# Fitting a helical minibinder to a DUF3303 protein

The surface covered by the binder lay where a helix meets a strand in a DUF3303 domain-containing protein from unclassified Candidatus Bathyarchaeota. It offered nonpolar side chains, exposed backbone and acidic residues at its margins. The binder was a 92-residue protein with three helices.

Target sequence: MKFIAFLECSSEDMDDFIEVWQRRTKAGHTVKTLFPPHTMANAPKGYSGFTIFETDNVEDVMHYVTEYGQVASVQVFPIWESKKGAELYQKLRLPMKKGTR

Starting binder sequence: GFSAPEEEEIKEQLRKIIRELRRQAREIRRMAREFEANGGGDYSALLDALSDFARDRRRAMKRIRRLVRDGELSIADAQELEDELEDVFDDI

Backbone model:
Amino acid sequence: MKFIAFLECSSEDMDDFIEVWQRRTKAGHTVKTLFPPHTMANAPKGYSGFTIFETDNVEDVMHYVTEYGQVASVQVFPIWESKKGAELYQKLRLPMKKGTR
Amino acid sequence: GFSAPEEEEIKEQLRKIIRELRRQAREIRRMAREFEANGGGDYSALLDALSDFARDRRRAMKRIRRLVRDGELSIADAQELEDELEDVFDDI
Repeated sequence: MKFIAFLECSSEDMDDFIEVWQRRTKAGHTVKTLFPPHTMANAPKGYSGFTIFETDNVEDVMHYVTEYGQVASVQVFPIWESKKGAELYQKLRLPMKKGTR
Repeated sequence: GFSAPEEEEIKEQLRKIIRELRRQAREIRRMAREFEANGGGDYSALLDALSDFARDRRRAMKRIRRLVRDGELSIADAQELEDELEDVFDDI
């Protein structure tokens, strides 16, 4: 399953954040990085960025959130291609609000 | 001056927070086990619980560090409490 992760920390936490990032990079992640970490250009007070990774192991997601969560605000969401999501929805014929599409 | 009752009250408040974090960690582990047993499911509740847990633990660690800087908690007691916070991961 694919995930997008948003990380944010203040300037005072930057050294600790970089240390966690370096440690995880050096250790060789158990997750497959699909889109390497990118900084959002409108991060006025430290770091704000995201990455996209893939794993089928819930433990990998839990470790990701808990390790970075010590030094940053962490938000992780499952993601899929919009075409694939639409095809799955149509195949399952899940009921939605009728007449409000 | 310091008194043992004042520092002891601070330690008890922090240990109460640590006990709540341990409860959250066990609930997260329970959610993860149910998720694996069902062959997947809704990550939303699990990710929300993980995010809340990580935020609350980070805030507790920062509070301990502030109390040491302010002279309201001894270094020895802070190390003990920080070790307890690290041990919370054993429940996840």

Binder helix 1 faced target V58, E59 and M62. Helix 2 ran from target M1 and F3, past V65 and G69, toward D13, while helix 3 met target T66 and Q70.

All structures and outcomes here were computed by structure prediction, and none was measured in an experiment. Each design was made from, and compared with, the baseline, meaning the best binder up to that point. Replacements always refer to binder residues.

## Design 1: Y43M and L50A

Together, Y43M and L50A were predicted to be strongly deleterious. In the starting binder, these helix 2 residues covered nonpolar surface, Y43 lying against target M1 and F3, and L50 against target M62 and V65. The altered binder could not be placed reliably, so its contacts were unknown. Alanine may have been too short to stand in for leucine, but the replacements were not tested separately. The starting binder remained the baseline.

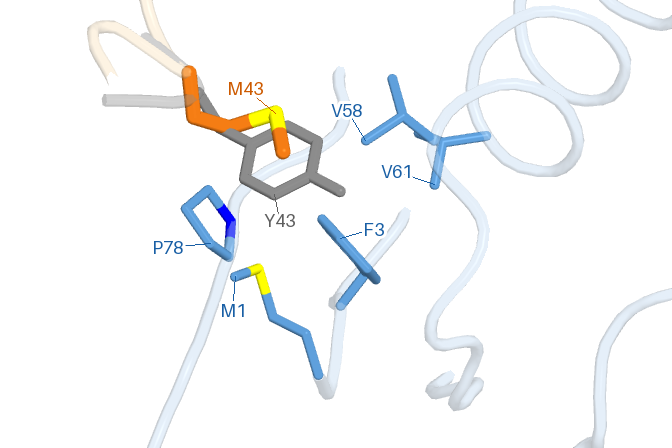
Binder Y43M beside target M1, F3, V58, V61 and P78, with the old side chain in gray, the new one in orange and target residues in blue. The close-ups each come from a single predicted structure, whose polar contacts are dashed; only those that persist from model to model count as bonds in the text.

## Design 2: F35M and R57N

The pairing of F35M with R57N was predicted to be neutral. On helix 1, methionine rested against target V58 as phenylalanine had, suggesting that either nonpolar side chain could serve. On helix 2, R57 had only grazed target Q70, so little was lost when asparagine made no lasting contact. Binder Y43 also reached target V58. Neither replacement was kept.

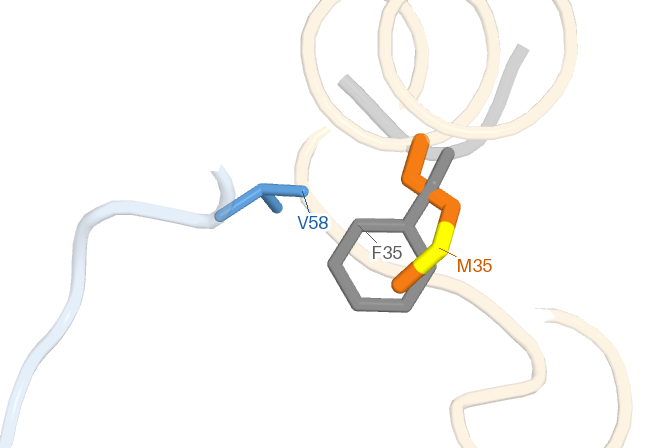
Binder F35M next to target V58.

## Design 3: G40V and A54M

G40V and A54M, both in helix 2, were predicted to be beneficial. Position 40 made no persistent target contact before or after. A54 had touched only target G69, whereas methionine extended across T66, G69 and Q70. Glycine leaves room on a helix surface, and a long, flexible side chain plausibly filled it, although a contribution from G40V could not be excluded.

Nearby, binder R58 exchanged its salt bridge with target D13 for hydrogen bonds to the backbone of target G69 and A72. This design became the baseline.

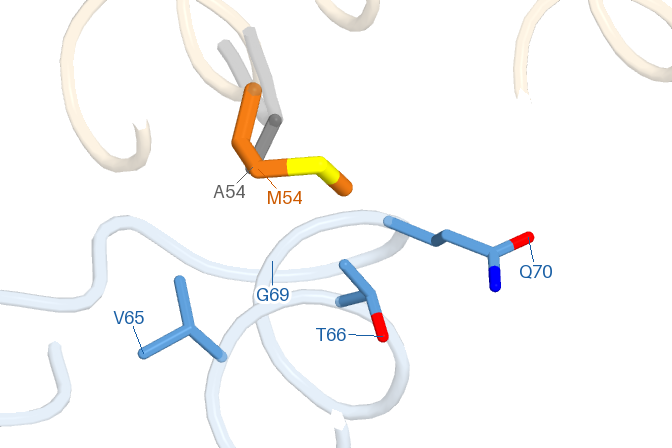
Binder A54M with target V65, T66, G69 and Q70.

## Design 4: Y43L, M54T and R58V

The prediction for Y43L, M54T and R58V was deleterious. All three shortened side chains on helix 2. L43 still met target M1 and F3 but no longer V58. T54 kept target G69 and hydrogen-bonded to the V74 backbone, but lost T66 and Q70. V58 of the binder touched only target A72 and could not supply arginine's hydrogen bonds. Binder K62 also lost its salt bridge with target D13. New packing elsewhere apparently did not compensate, and the baseline stood.

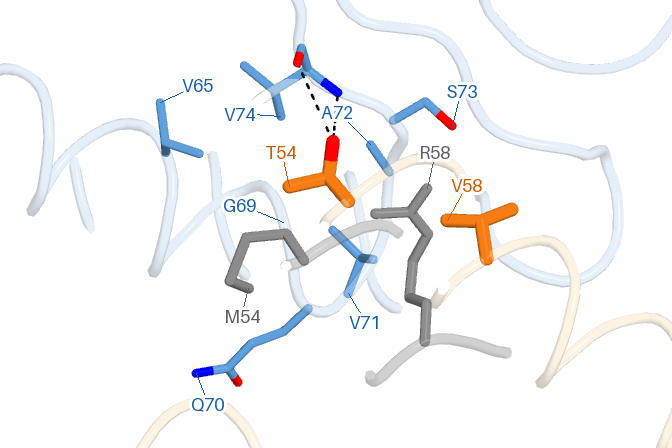
Binder M54T and R58V near target V65 and the stretch from G69 to V74.

## Design 5: G1S and Y43M

Combining G1S with Y43M was predicted to be beneficial, and both were carried forward. The binder's first residue had no regular target contact in either form, and M43 met target M1, F3 and V58 just as tyrosine had. The contacts therefore did not explain the gain, though flexible methionine may have fitted the patch more comfortably. In hindsight, L50A became the likelier source of trouble in design 1.

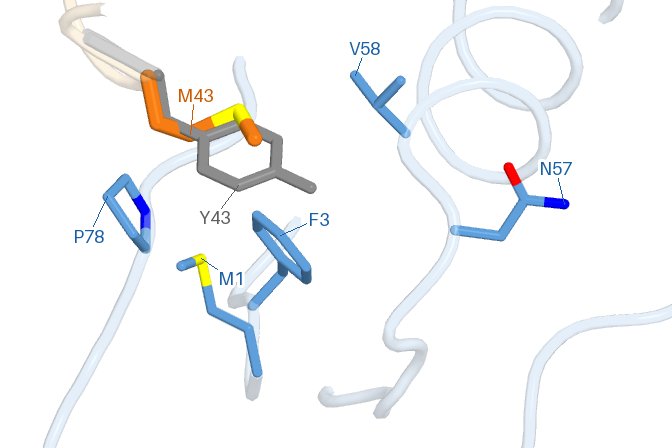
Binder Y43M among target M1, F3, N57, V58 and P78.

## Design 6: A4G and E84Q

A4G and E84Q were predicted to have a neutral effect. Position 4 in helix 1 and position 84 in helix 3 made no sustained contact with the target in either design, which was consistent with the unchanged outcome. The baseline was retained.

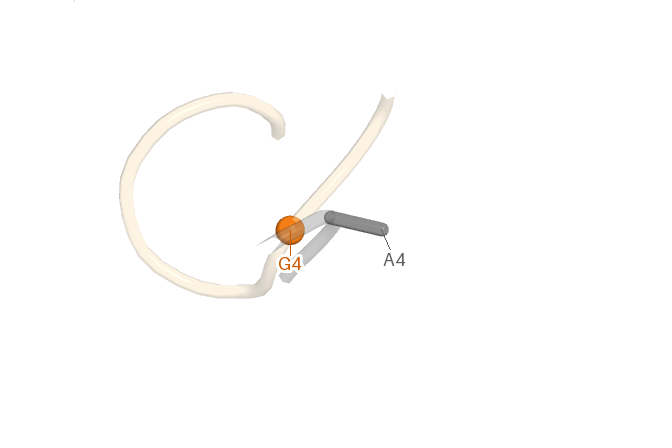
Binder A4G, with no target residue near enough to be drawn.

## Design 7: I28H, R29K and M43W

A strongly deleterious effect was predicted for I28H, R29K and M43W, and they were discarded. On helix 1, histidine pressed against target M62, which I28 had only brushed, and K29 lost arginine's salt bridge with target E59. W43 kept methionine's partners and added target V61. More contact thus did not mean a better fit. A polar ring against methionine or a bulky indole in a confined patch might have been costly, but neither was isolated.

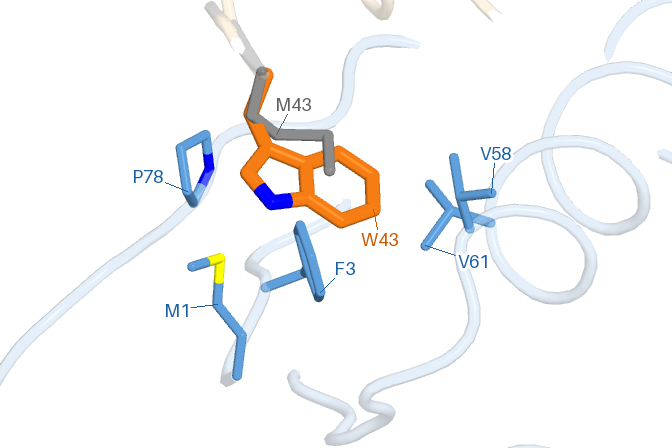
Binder M43W with target M1, F3, V58, V61 and P78.

## Design 8: R58F and K62S

R58F with K62S was predicted to be deleterious. Binder R58 had lain along target G69, Q70, A72 and S73, hydrogen-bonding to the G69 and A72 backbone, while binder K62 had paired with target D13. Neither new residue held a target contact, and binder S51 lost its hydrogen bond to target V74. Backbone carbonyls near the end of a helix and an aspartate both suit long, positive side chains, which probably explains the cost. The baseline did not change.

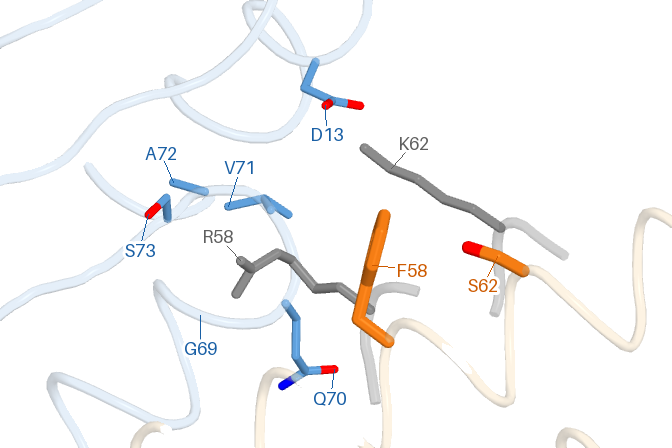
Binder R58F and K62S with target D13 and G69 through S73.

## Design 9: L50Q and R57E

L50Q and R57E were predicted to be strongly deleterious and were not adopted. No dependable model of the complex emerged. Glutamine put a polar amide where leucine had covered target M62 and V65, and R57E reversed a charge near target Q70. Since position 57 had tolerated asparagine, loss of the leucine seemed the likelier cause, although the charge reversal could have contributed.

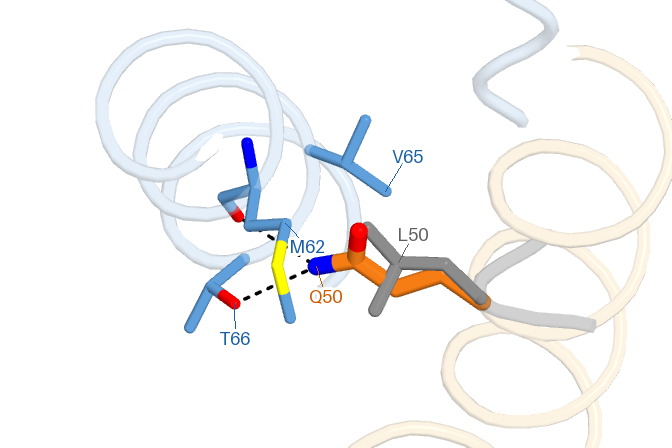
Binder L50Q opposite target M62, V65 and T66.

## Design 10: I28V and L50A

For I28V and L50A, the predicted effect was strongly deleterious. Valine skimmed target M62 much as isoleucine had. A50 still touched target M62 but fell short of V65, and helix 1 lost both the R29 salt bridge to target E59 and the A32 contact with target M62. Each of the designs lacking L50 had fared far worse, suggesting that this leucine anchored the interface. It stayed in the baseline, as did I28.

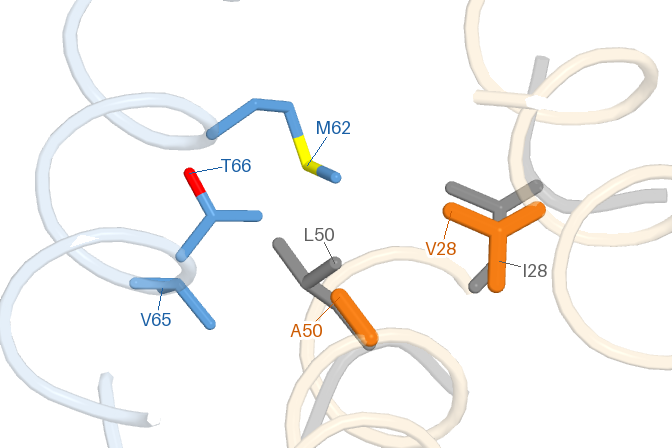
Binder L50A and I28V near target M62, V65 and T66.

## Design 11: R29K and F89K

R29K together with F89K was predicted to be neutral. K29 again gave up the salt bridge to target E59. On helix 3, K89 kept phenylalanine's contact with target Q70 but not with T66. Lysine's long chain and charged tip may have suited this polar margin. The salt bridge appeared dispensable, making R29K an unlikely sole cause of the result in design 7. Neither replacement was retained.

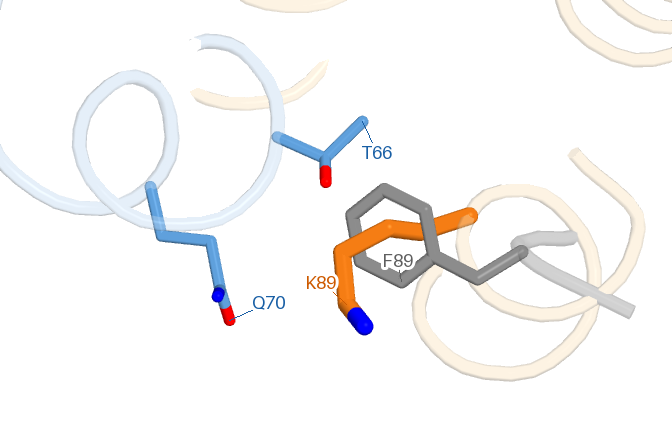
Binder F89K beside target T66 and Q70.

## Design 12: R29H and R58N

The replacements R29H and R58N were predicted to be deleterious and were dropped. H29 made no lasting target contact. N58 preserved the hydrogen bond to target G69, but lost the one to A72 along with arginine's packing. The links from binder S51 to target V74 and from binder K62 to target D13 also disappeared. Because losing the R29 salt bridge had been tolerated, the short reach of asparagine was the more plausible explanation.

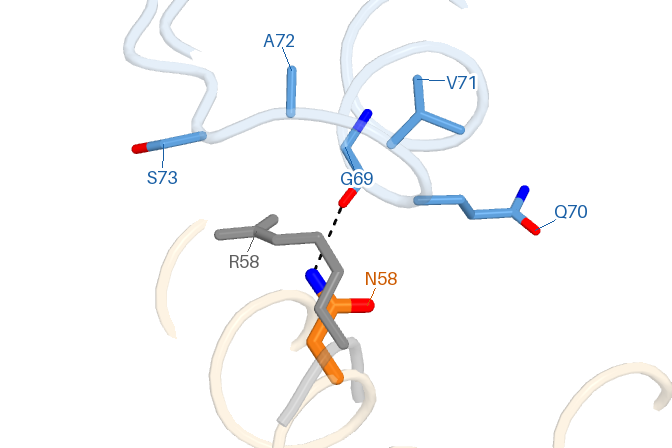
Binder R58N alongside target G69, Q70, V71, A72 and S73.

## Design 13: R29I and L47F

R29I and L47F were predicted to be strongly deleterious. Isoleucine could not pair with target E59. On helix 2, L47 had rested on target F3 and V76, whereas phenylalanine kept F3 but left the strand residue V76 for V58 and V61 on the target helix. Binder E36 and M43 both lost contact with target V58, suggesting that the rigid ring crowded its neighbours, though R29I may have shared the blame. The baseline was kept.

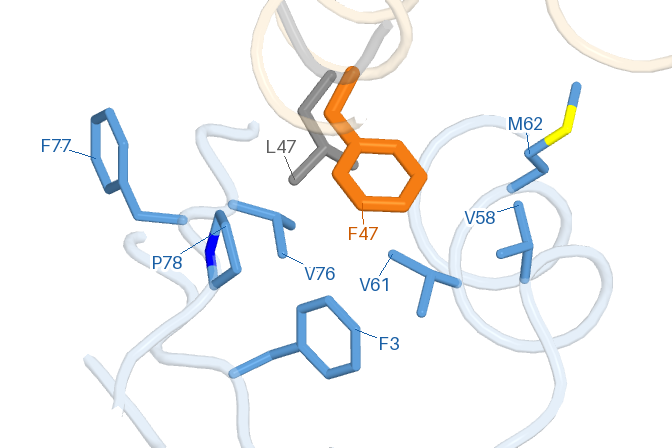
Binder L47F amid target F3, V58, V61, M62 and V76 through P78.

## Design 14: N38M, L46F and I92M

A beneficial effect was predicted for N38M, L46F and I92M. Loop position 38 remained without a regular target contact. On helix 2, L46 had scarcely reached target V58, but phenylalanine packed against both V58 and M62. At the binder's C terminus, methionine settled against target M62, which isoleucine had only grazed.

Binder V40 now met target W80, R29 reached target M62, and A32 shifted from target M62 to V58. Binder E36 lost its contact with target V58 and its proximity to the like-charged target E59. Fuller nonpolar coverage and reduced repulsion could both have helped, but no single replacement could be credited. All three entered the baseline.

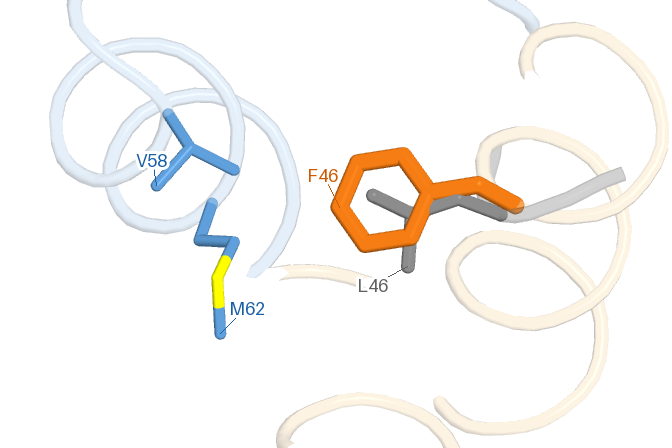
Binder L46F with target V58 and M62.

## Design 15: E36N, L47T and M54H

E36N, L47T and M54H were jointly predicted to be strongly deleterious. Position 36 stayed at the fringe of the interface. T47 hydrogen-bonded to the backbone of target V76 but lost F77. H54 hydrogen-bonded to target T66 but no longer covered G69 and Q70, and binder R58 lost its bond to target G69. Burying a polar group means stripping away its water, and the new hydrogen bonds may not have repaid that cost and the lost packing. The design was set aside.

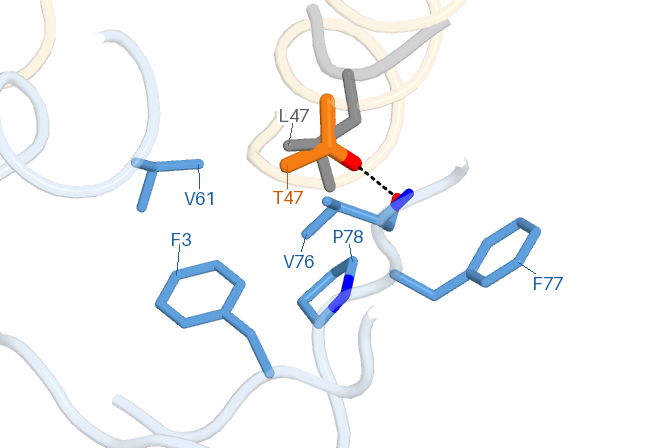
Binder L47T near target F3, V61, V76, F77 and P78.

## Design 16: A32R, S44T and R55N

The combination of A32R, S44T and R55N was predicted to be neutral. On helix 1, A32 had touched target V58. Arginine instead formed a salt bridge with target E59 and lay against M62, exactly the interactions that binder R29 now lost. One arginine seemed simply to have taken over from another. T44 and N55 on helix 2 made only glancing contacts, and binder D48 gained a hydrogen bond to target Q75. The baseline remained in place.

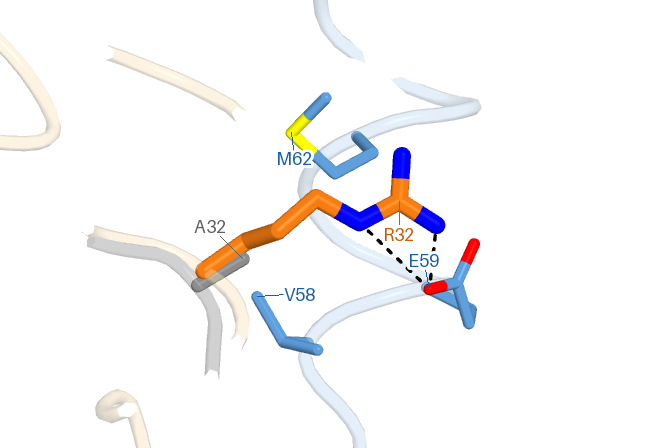
Binder A32R facing target V58, E59 and M62.

## Design 17: E36L, S51D and R58F

E36L, S51D and R58F were predicted to be strongly deleterious and were not kept. L36 placed a nonpolar group against target D56. D51 lost serine's hydrogen bond to the target V74 backbone, and F58 touched target Q70 and V71 without arginine's bonds to G69 and A72. Neither a carboxylate nor a phenyl ring can donate a conventional hydrogen bond, so target backbone may have been left unsatisfied. Binder R29 also lost target E59 and M62, and the individual costs could not be separated.

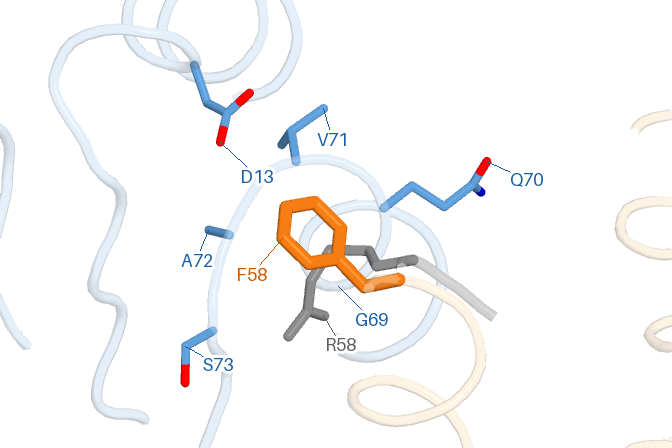
Binder R58F with target D13 and G69 through S73.

## The best design and what the target wants

Design 14 was the best overall and was predicted to be far better than the start, with a confidently modelled interface. It carried G1S, N38M, G40V, Y43M, L46F, A54M and I92M.

Final binder sequence: SFSAPEEEEIKEQLRKIIRELRRQAREIRRMAREFEAMGVGDMSAFLDALSDFMRDRRRAMKRIRRLVRDGELSIADAQELEDELEDVFDDM

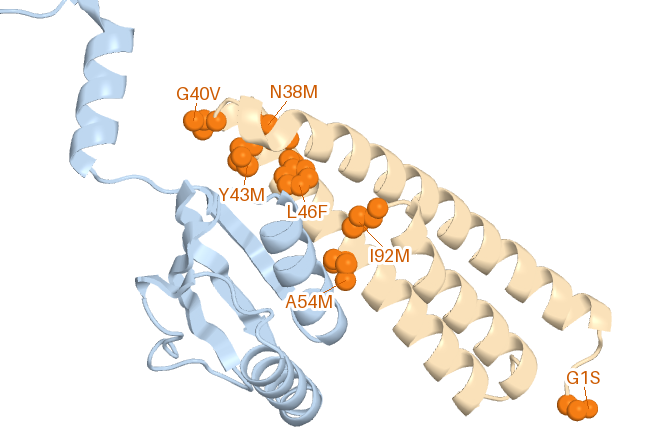
The whole final complex, with the target in pale blue, the binder in pale orange and side chains that differ from the start as orange spheres.

The predictions favored a nonpolar face along binder helix 2, although every design changed several residues, so preferences at single positions remain inferences. Leucine suited position 50, over target M62 and V65, and position 47, over target F3 and V76 to P78. The beneficial designs brought methionine to position 54, across target V65, T66, G69 and Q70, methionine to position 43, beside target M1 and P78, and phenylalanine to position 46, on target V58 and M62.

Beside this core, the predictions favored polar groups matched to their partners: binder S51 for the target V74 backbone, R58 for the backbone of target G69 and A72, and K62 for target D13. Binder positions 29, 32, 35 and 89 accepted some variation.

The changes to avoid, by these predictions, were a small or polar residue at binder position 50, a bulky ring at 47 or tryptophan at 43, polar side chains at 47 or 54, and loss of the hydrogen-bond donors at 51 and 58.